# An antibody Fv against bleomycin resistance protein

Our target is the bacterial bleomycin resistance protein: MEALEPSLVPELLVADLDRSVEFWCNLCGFDVAYSRPEERFAYITLGSAHLMLEQAGVGRNWITGPLERPLGRGVNLQITVSDSEALAQALGRAGVELFMRPETKWYGVGDEEAGVHQFLVQDPDGYLVRFQSSLGRRPTALGTTL

Here is the starting Fv, with its heavy (H:) and light (L:) chains each numbered sequentially: VH: QVQLQESGPGLVKPSETLSLTCTVSGNSVSKQALHWVRQAPGKGLEWLGVIDLFGETDYNTPFTSRLTISVDTSKNQFSLKLSSVTAADTAVYYCARLNYFAFDHWGQGTLVTVSS VL: EIVLTQSPDFQSVTPKEKVTITCRASQSVRTFLHWYQQKPDQSPKLLIKHASTLQSGIPSRFSGSGSGTDFTLTINSLEAEDAATYYCQQSYSYPYTFGQGTKLEIK

A model of the two together, with the target as the first chain:
Amino acid sequence: MEALEPSLVPELLVADLDRSVEFWCNLCGFDVAYSRPEERFAYITLGSAHLMLEQAGVGRNWITGPLERPLGRGVNLQITVSDSEALAQALGRAGVELFMRPETKWYGVGDEEAGVHQFLVQDPDGYLVRFQSSLGRRPTALGTTL
Amino acid sequence: QVQLQESGPGLVKPSETLSLTCTVSGNSVSKQALHWVRQAPGKGLEWLGVIDLFGETDYNTPFTSRLTISVDTSKNQFSLKLSSVTAADTAVYYCARLNYFAFDHWGQGTLVTVSS
Amino acid sequence: EIVLTQSPDFQSVTPKEKVTITCRASQSVRTFLHWYQQKPDQSPKLLIKHASTLQSGIPSRFSGSGSGTDFTLTINSLEAEDAATYYCQQSYSYPYTFGQGTKLEIK
């Protein structure tokens, strides 16, 4: 059995599907799993991360209010990649502005810490994305003194 | 609105160092790469180099021994230094921002004349 | 280094005519070719990005086409304000390079 379809798949309403595919696929390494060109729709994947991209104004759009940029205000998508530093450098070479520069953070998870290397970027419509690579786990400072 | 502004001396003596700054307003220098491009009078455009948002640089081959591009995050400025200048370095110098591989913002340019 | 060769170097044209400028790359740059307009004593201005995409705010009489090594900038129904020098530029690989320029004058 191949991987099952995830239970949650965000759908991003975008101004220009070609522009979004350039960002998500050509720059970020997603693959188009399938598309419906007549509806200006693409289903994209990177490992277990699945997204739908749908161009506004073509097919049925589920719009809850005026669409003002940046889109997706208050939401961010955390996406695990194999090498977030390499991805940040590739985006920088393309002239993509980062929302937040790469950093290393250690987050509490019970009596351990989970480490990540991460950065934030906005897609062409302003949807905020946190790309991160795992650094594994370590004991907390209290654990390390014992 | 992002704006780029070059500044520096308009006249530099041969064999000395040409030194320019690019002041960025409307955005942080820590979030973008910056390129330098020059244009000799009556000539075409020549790419000099880039400093990326991580501080790494790439220089056009003729300039690798003479060119330094740097960033000052506290002043929100980029800098260009070109050592051992000659009359051939007389040009208008531009700073420019790359966006999705195209230069969508340019400074107004500053003329630097190399003359005794 | 990728050399970009524009044609023609210079053209004198009548308003409302169609103008075509070509850019040939010494090796494939795929679609990483861009067109700029430069008026006297002004900075370059981006017109067309990625071979064929019109930059926001640029009049629709400008268009671009091509991929690989052969590219064309087209101005349909030339206007007096289009008198300028036009440059192609590649961002496929370092060093980035520009064409030598095409100067358009209006009769």

Every structure and every effect on binding we discuss comes from computation, and none has been measured in an experiment.

## CDR-H3 and the loops around it

We begin with H:L98H. This leucine sits in CDR-H3, where it rests against Ala94 and Gly95 of the target, just as a helix gives way to a loop. Histidine is predicted to weaken binding severely. The mutant cannot be placed on the target with confidence, so we have no new contacts to inspect. A reasonable inference is that a rigid, polar ring suits this spot less well than an aliphatic side chain. The starting design remains the parent sequence, the one we build on.

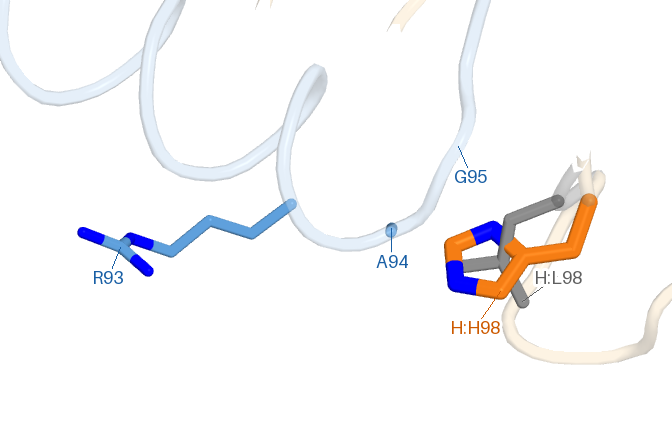
H:L98H is laid onto the parent's pose near target Arg93, Ala94 and Gly95, with the old side chain gray, the new one orange and target residues blue. Throughout, dashed lines are the polar contacts of just the one model drawn; the text follows the consensus of the predictions, so the two can differ.

Now we cross to CDR-L3 for L:Y96F, which takes the hydroxyl off a tyrosine that only grazes target Arg93. The prediction is weaker binding, and the mutant's position on the target becomes uncertain. So light a contact hardly explains the loss, though the hydroxyl may help organize the neighbouring loops. We keep the tyrosine.

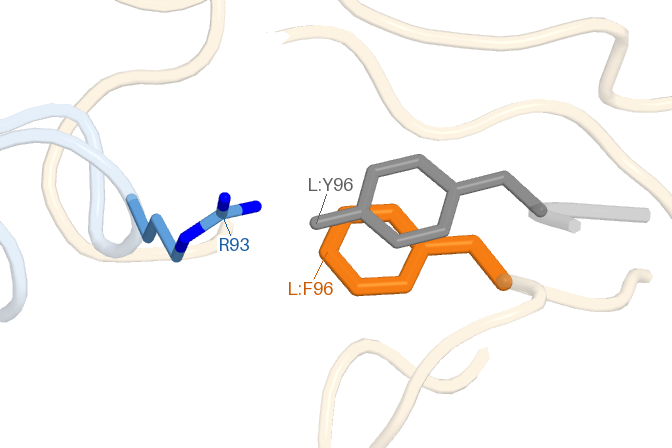
L:Y96F is shown beside target Arg93.

In CDR-H2, H:L53Q replaces a leucine that leans on target Leu98 and has a backbone hydrogen bond with target Arg101. This substitution is expected to weaken binding, and we leave it behind. No reliable arrangement of the complex emerges. Probably a polar amide is a poor partner for the target's leucine, since burying it means giving up contact with water.

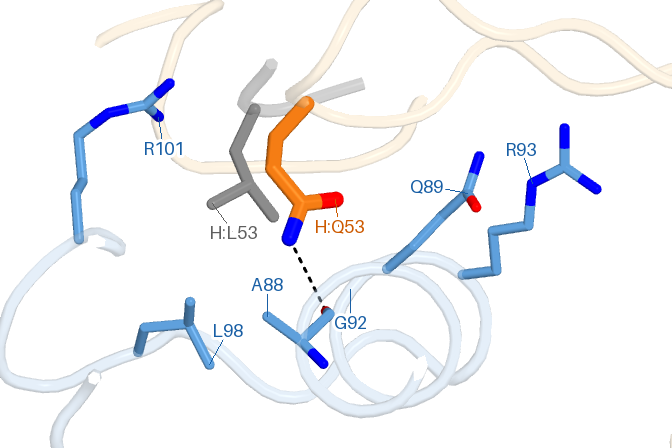
H:L53Q appears among target Ala88, Gln89, Gly92, Arg93, Leu98 and Arg101.

Back in CDR-H3, consider H:Y100E. The tyrosine lies against target Phe23, Leu27 and Val96, and its main chain forms a hydrogen bond with the main chain of target Ala94. Glutamate weakens predicted binding by a wide margin, so the tyrosine stays. We get no trustworthy pose, but the chemistry suggests a cause: we have removed a broad ring from a hydrophobic patch and offered it a negative charge.

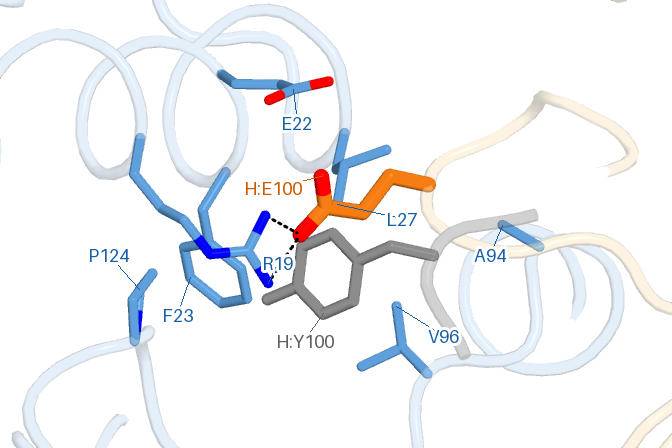
H:Y100E is drawn with target Arg19, Glu22, Phe23, Leu27, Ala94, Val96 and Pro124.

One residue earlier, H:N99H changes an asparagine that just brushes target Ala94 and Gly95. Histidine is predicted to strengthen binding. It brushes the same residues just as lightly, so the contacts do not account for the gain; perhaps the ring helps settle the shape of the loop. We carry H:N99H into the parent sequence.

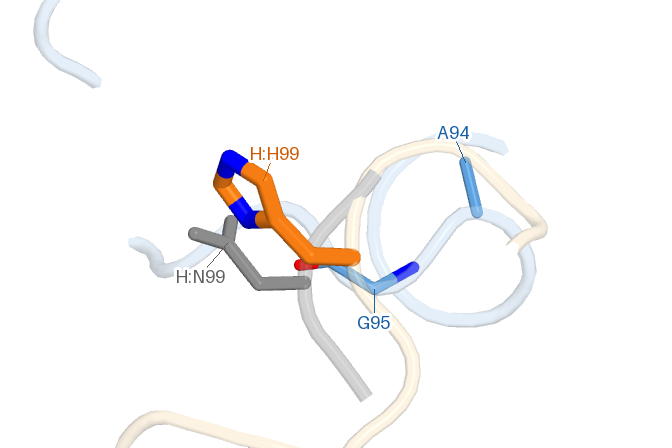
H:N99H is shown next to target Ala94 and Gly95.

What about H:F101I? This CDR-H3 phenylalanine presses on target Leu27 and Ala94, and it too shares a main-chain hydrogen bond with that alanine. Computed binding weakens sharply, and the mutant has no dependable placement. Both side chains are hydrophobic, so shape is the likelier issue. Isoleucine branches at its beta carbon, right beside a backbone that has to approach the target closely. The parent sequence is unchanged.

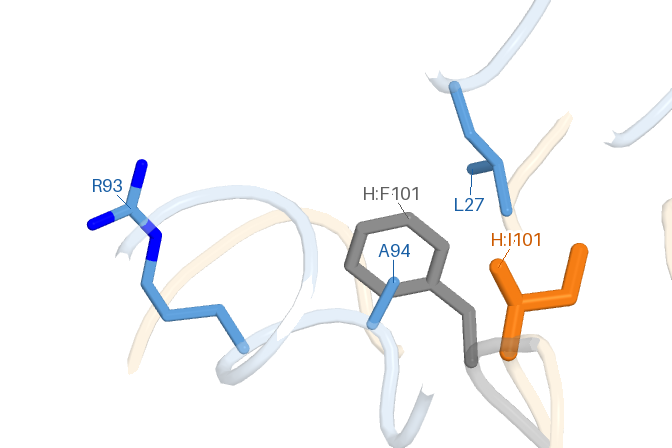
H:F101I is overlaid on the parent's pose, with target Leu27, Arg93 and Ala94.

With H:H99D we revisit the histidine we have just adopted, in its glancing contact with target Ala94 and Gly95. Aspartate is predicted to weaken binding, and the bound arrangement is left in doubt. It may be that we lose whatever support the ring gives the loop, or that a charge is costly in this setting. Histidine stays.

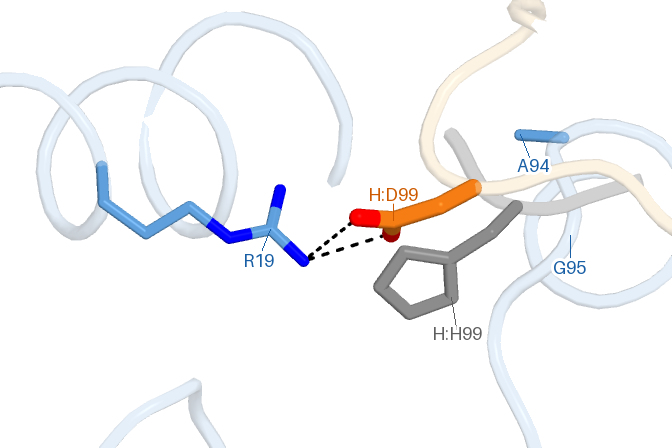
H:H99D appears with target Arg19, Ala94 and Gly95.

Next is H:L98Y, at the CDR-H3 leucine that, in the current parent sequence, sits against target Ala94. Tyrosine greatly weakens modelled binding and yields no convincing complex, so we retain leucine. Histidine and tyrosine have now fared alike here, which suggests that the space beside the end of the target helix does not accommodate a ring.

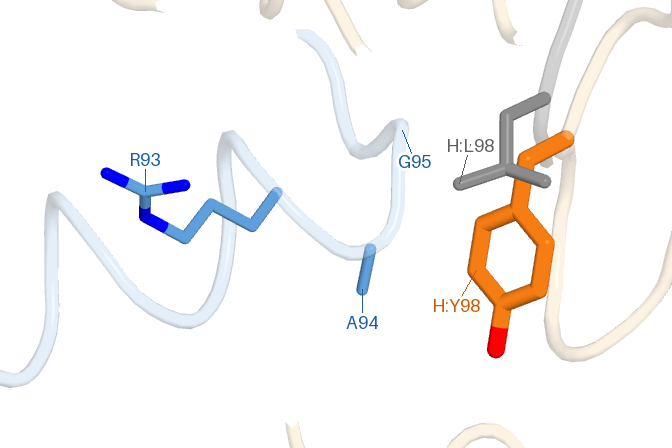
H:L98Y is shown near target Arg93, Ala94 and Gly95.

## The CDR-H2 and CDR-H1 side

H:L53I moves the branch point of the CDR-H2 leucine, the one that touches target Leu98 and has a backbone hydrogen bond with target Arg101. The substitution is predicted to strengthen binding. Isoleucine keeps both interactions and also nestles against target Gly92. Elsewhere, H:Lys31 gains a salt bridge with target Glu97, and L:His50 comes to rest on target Glu22. Glycine has no side chain, so the new branch may fill room beside it and let the whole Fv seat more closely. H:L53I joins H:N99H in the parent sequence.

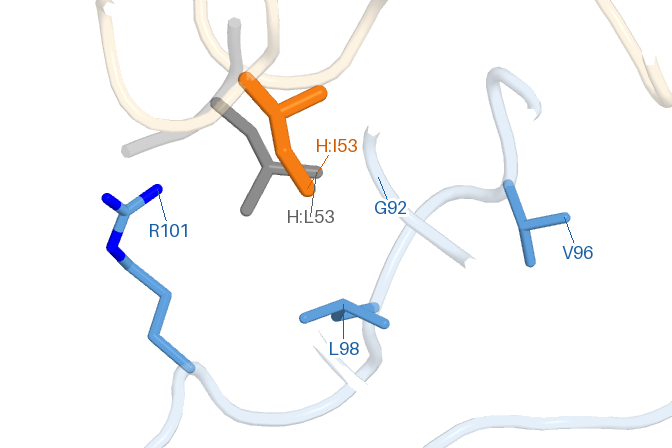
H:L53I is drawn with target Gly92, Val96, Leu98 and Arg101.

Farther along CDR-H2, H:D58E lengthens an aspartate that forms a salt bridge with target Arg93. Predicted binding is essentially unchanged. Yet the glutamate finds no lasting contact with the target, which suggests that the salt bridge contributes little, as is common for charge pairs exposed to water. With nothing gained, we keep aspartate.

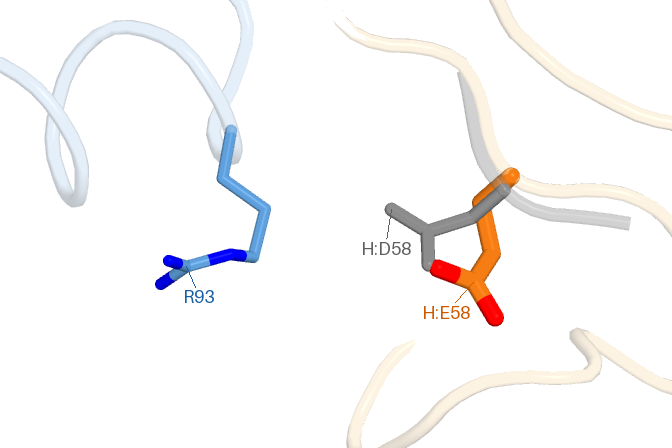
H:D58E is shown beside target Arg93.

In CDR-H1, H:S30R puts a long, positive side chain in place of a serine that only skims target Arg101. We expect binding to stay about the same. The new arginine has a backbone hydrogen bond with target Arg101, but such a bond need not depend on the side chain we have added, and it brings no evident net benefit. Serine remains.

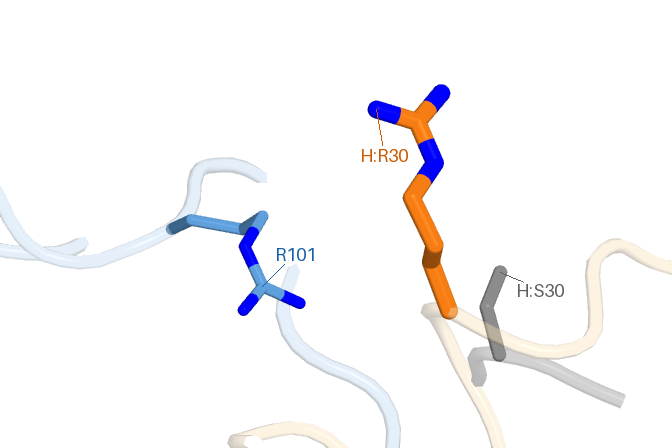
H:S30R appears alongside target Arg101.

## The target's helix end and loop, from Arg93 to Glu97

H:L98A trims the CDR-H3 leucine on target Ala94 down to a methyl group. This is predicted to weaken binding. Alanine scarcely reaches target Ala94 and Gly95; meanwhile H:Phe101 picks up contact with target Arg93, and L:His50 loses a hydrogen bond to target Glu22. The small side chain seems to leave a gap around which the interface shifts. We do not carry it forward.

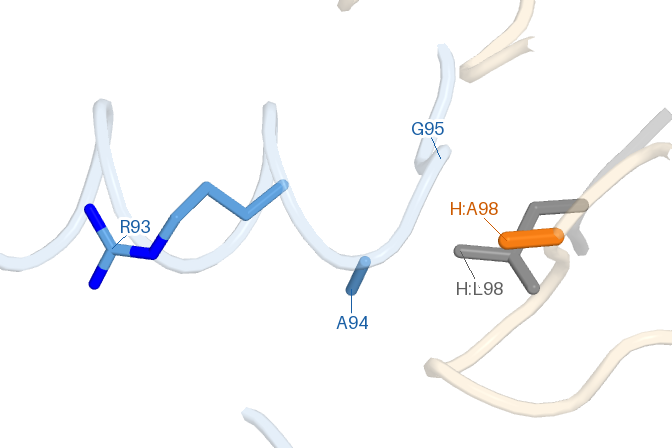
H:L98A is drawn with target Arg93, Ala94 and Gly95.

Now take H:N27F, in CDR-H1, where the asparagine forms a hydrogen bond with target Glu97. Binding comes out far weaker in the prediction. Phenylalanine makes no persistent contact with the target, and its ring has no hydrogen-bond donor to offer a carboxylate. The lost bond is a plausible cause, possibly along with a change in the loop's shape. We hold on to asparagine.

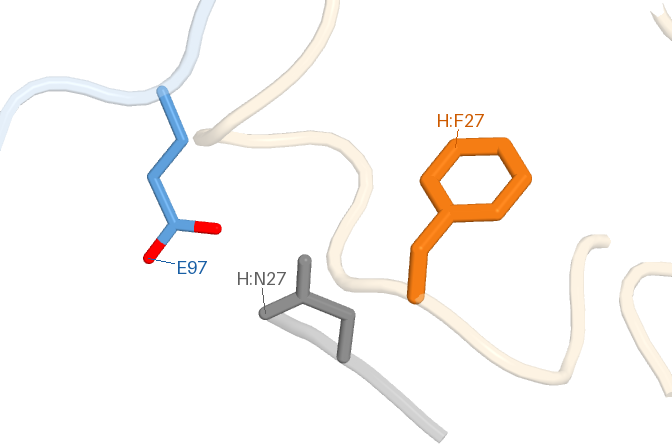
H:N27F is shown with target Glu97.

H:L98V gives us a shorter branched side chain in place of the leucine lying on target Ala94. Valine weakens computed binding, so leucine stays. The valine still sits against that alanine, and contacts alone do not explain the difference. Taken with the other mutants here, it suggests a narrow preference: alanine and valine fill too little space, while rings fit badly.

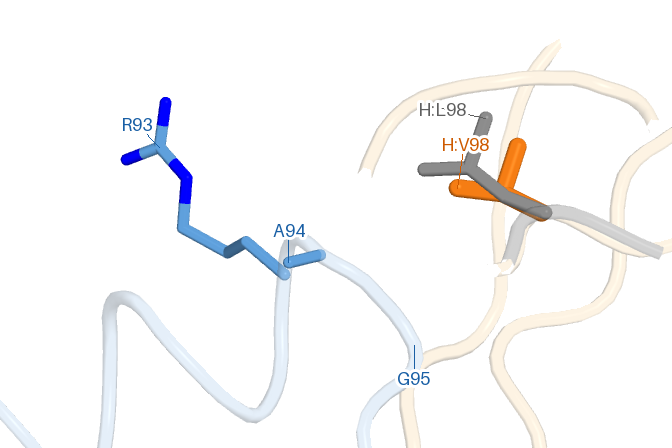
H:L98V appears near target Arg93, Ala94 and Gly95.

In CDR-L3, L:Y96Q swaps the tyrosine at the fringe of target Arg93 for a flexible amide. The mutant is predicted to weaken binding markedly, and glutamine holds no stable contact with the target. Neither a bare ring nor a polar group alone replaces this tyrosine, so I would infer a structural role, perhaps bracing CDR-H3 where the two chains meet. It remains in the parent sequence.

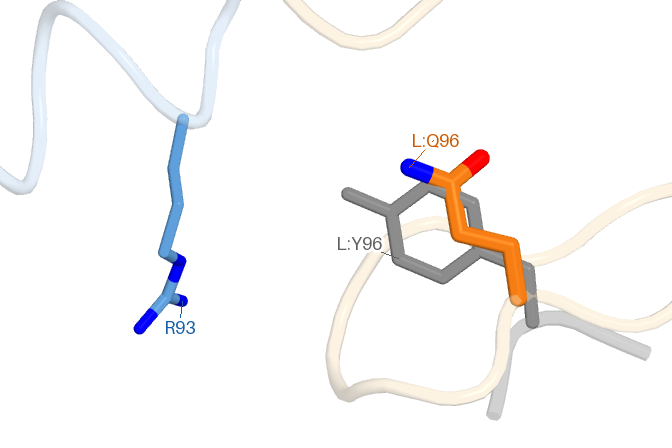
L:Y96Q is drawn beside target Arg93.

## CDR-H3 against target Leu27 and Ala94

We meet H:F101I again, this time in a parent sequence that includes H:L53I. The phenylalanine still contacts target Leu27 and Ala94, with its main-chain hydrogen bond to the latter. Once more, isoleucine is expected to weaken binding drastically, and no credible pose results. The mismatch appears to be local, since the change in CDR-H2 does not relieve it. We set the mutant aside.

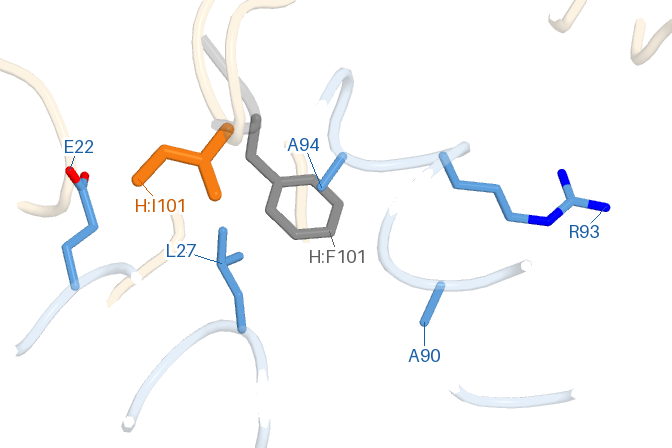
H:F101I is laid onto the parent's pose among target Glu22, Leu27, Ala90, Arg93 and Ala94.

H:F101L replaces that same phenylalanine, on target Leu27 and Ala94, with leucine. This substitution is predicted to strengthen binding, and we adopt it. Leucine preserves both contacts and the main-chain hydrogen bond. Around it, H:Tyr100 trades contact with target Glu22 for target Pro124, and L:Phe32 meets target Asn26. L:Thr53 gains a hydrogen bond to target Glu22 as L:His50 loses its own. Like phenylalanine, leucine is unbranched at the beta carbon, which may spare the backbone the crowding of isoleucine, while its smaller size may let the light chain settle closer.

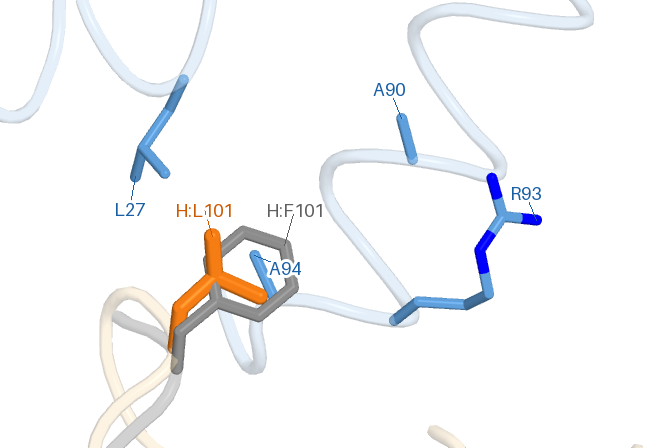
H:F101L is shown with target Leu27, Ala90, Arg93 and Ala94.

## The interface as a whole

The best design of the series is H:L53I+H:N99H+H:F101L, and it is predicted to bind far more strongly than the starting Fv, in a confidently modelled complex.

Here is its sequence: VH: QVQLQESGPGLVKPSETLSLTCTVSGNSVSKQALHWVRQAPGKGLEWLGVIDIFGETDYNTPFTSRLTISVDTSKNQFSLKLSSVTAADTAVYYCARLHYLAFDHWGQGTLVTVSS VL: EIVLTQSPDFQSVTPKEKVTITCRASQSVRTFLHWYQQKPDQSPKLLIKHASTLQSGIPSRFSGSGSGTDFTLTINSLEAEDAATYYCQQSYSYPYTFGQGTKLEIK

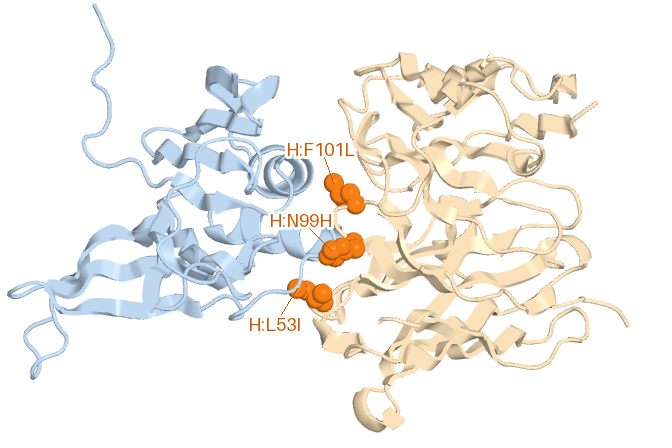
The whole final complex has the target in pale blue and the binder in pale orange, with side chains that differ from the start as orange spheres.

So what does this target want from a binder? At the centre, the predictions favor a closely fitted, largely hydrophobic CDR-H3. That means H:Leu98 on target Ala94, the ring of H:Tyr100 across target Phe23, Leu27, Val96 and Pro124, and H:Leu101 on target Leu27 and Ala94. The main chains of H:Tyr100 and H:Leu101 both form hydrogen bonds with that alanine. Within the same loop, H:His99 is preferred to asparagine or aspartate, although it hardly touches the target.

Around that centre, they favor a nonpolar H:Ile53 against target Gly92 and Leu98, a hydrogen-bonding H:Asn27 facing target Glu97, and L:Tyr96 with both its ring and its hydroxyl. The modelled interface also includes H:Phe54 on target Ala88, Gln89, Leu98 and Pro102, H:Lys31 paired with target Glu97, and light-chain contacts around target Glu22 and Asn26, though no mutant tests these directly. A longer acid at H:58 or an arginine at H:30 makes little predicted difference.

The predictions argue against charge or polarity where a hydrophobic side chain now fits, as with glutamate at H:100 or glutamine at H:53, and against phenylalanine at H:27. They also disfavor rings or shorter side chains at H:98, and beta-branched isoleucine at H:101. Hydrophobic character alone is not enough: isoleucine is favored over leucine at H:53 and leucine over isoleucine at H:101, so each position needs a side chain of its own particular shape.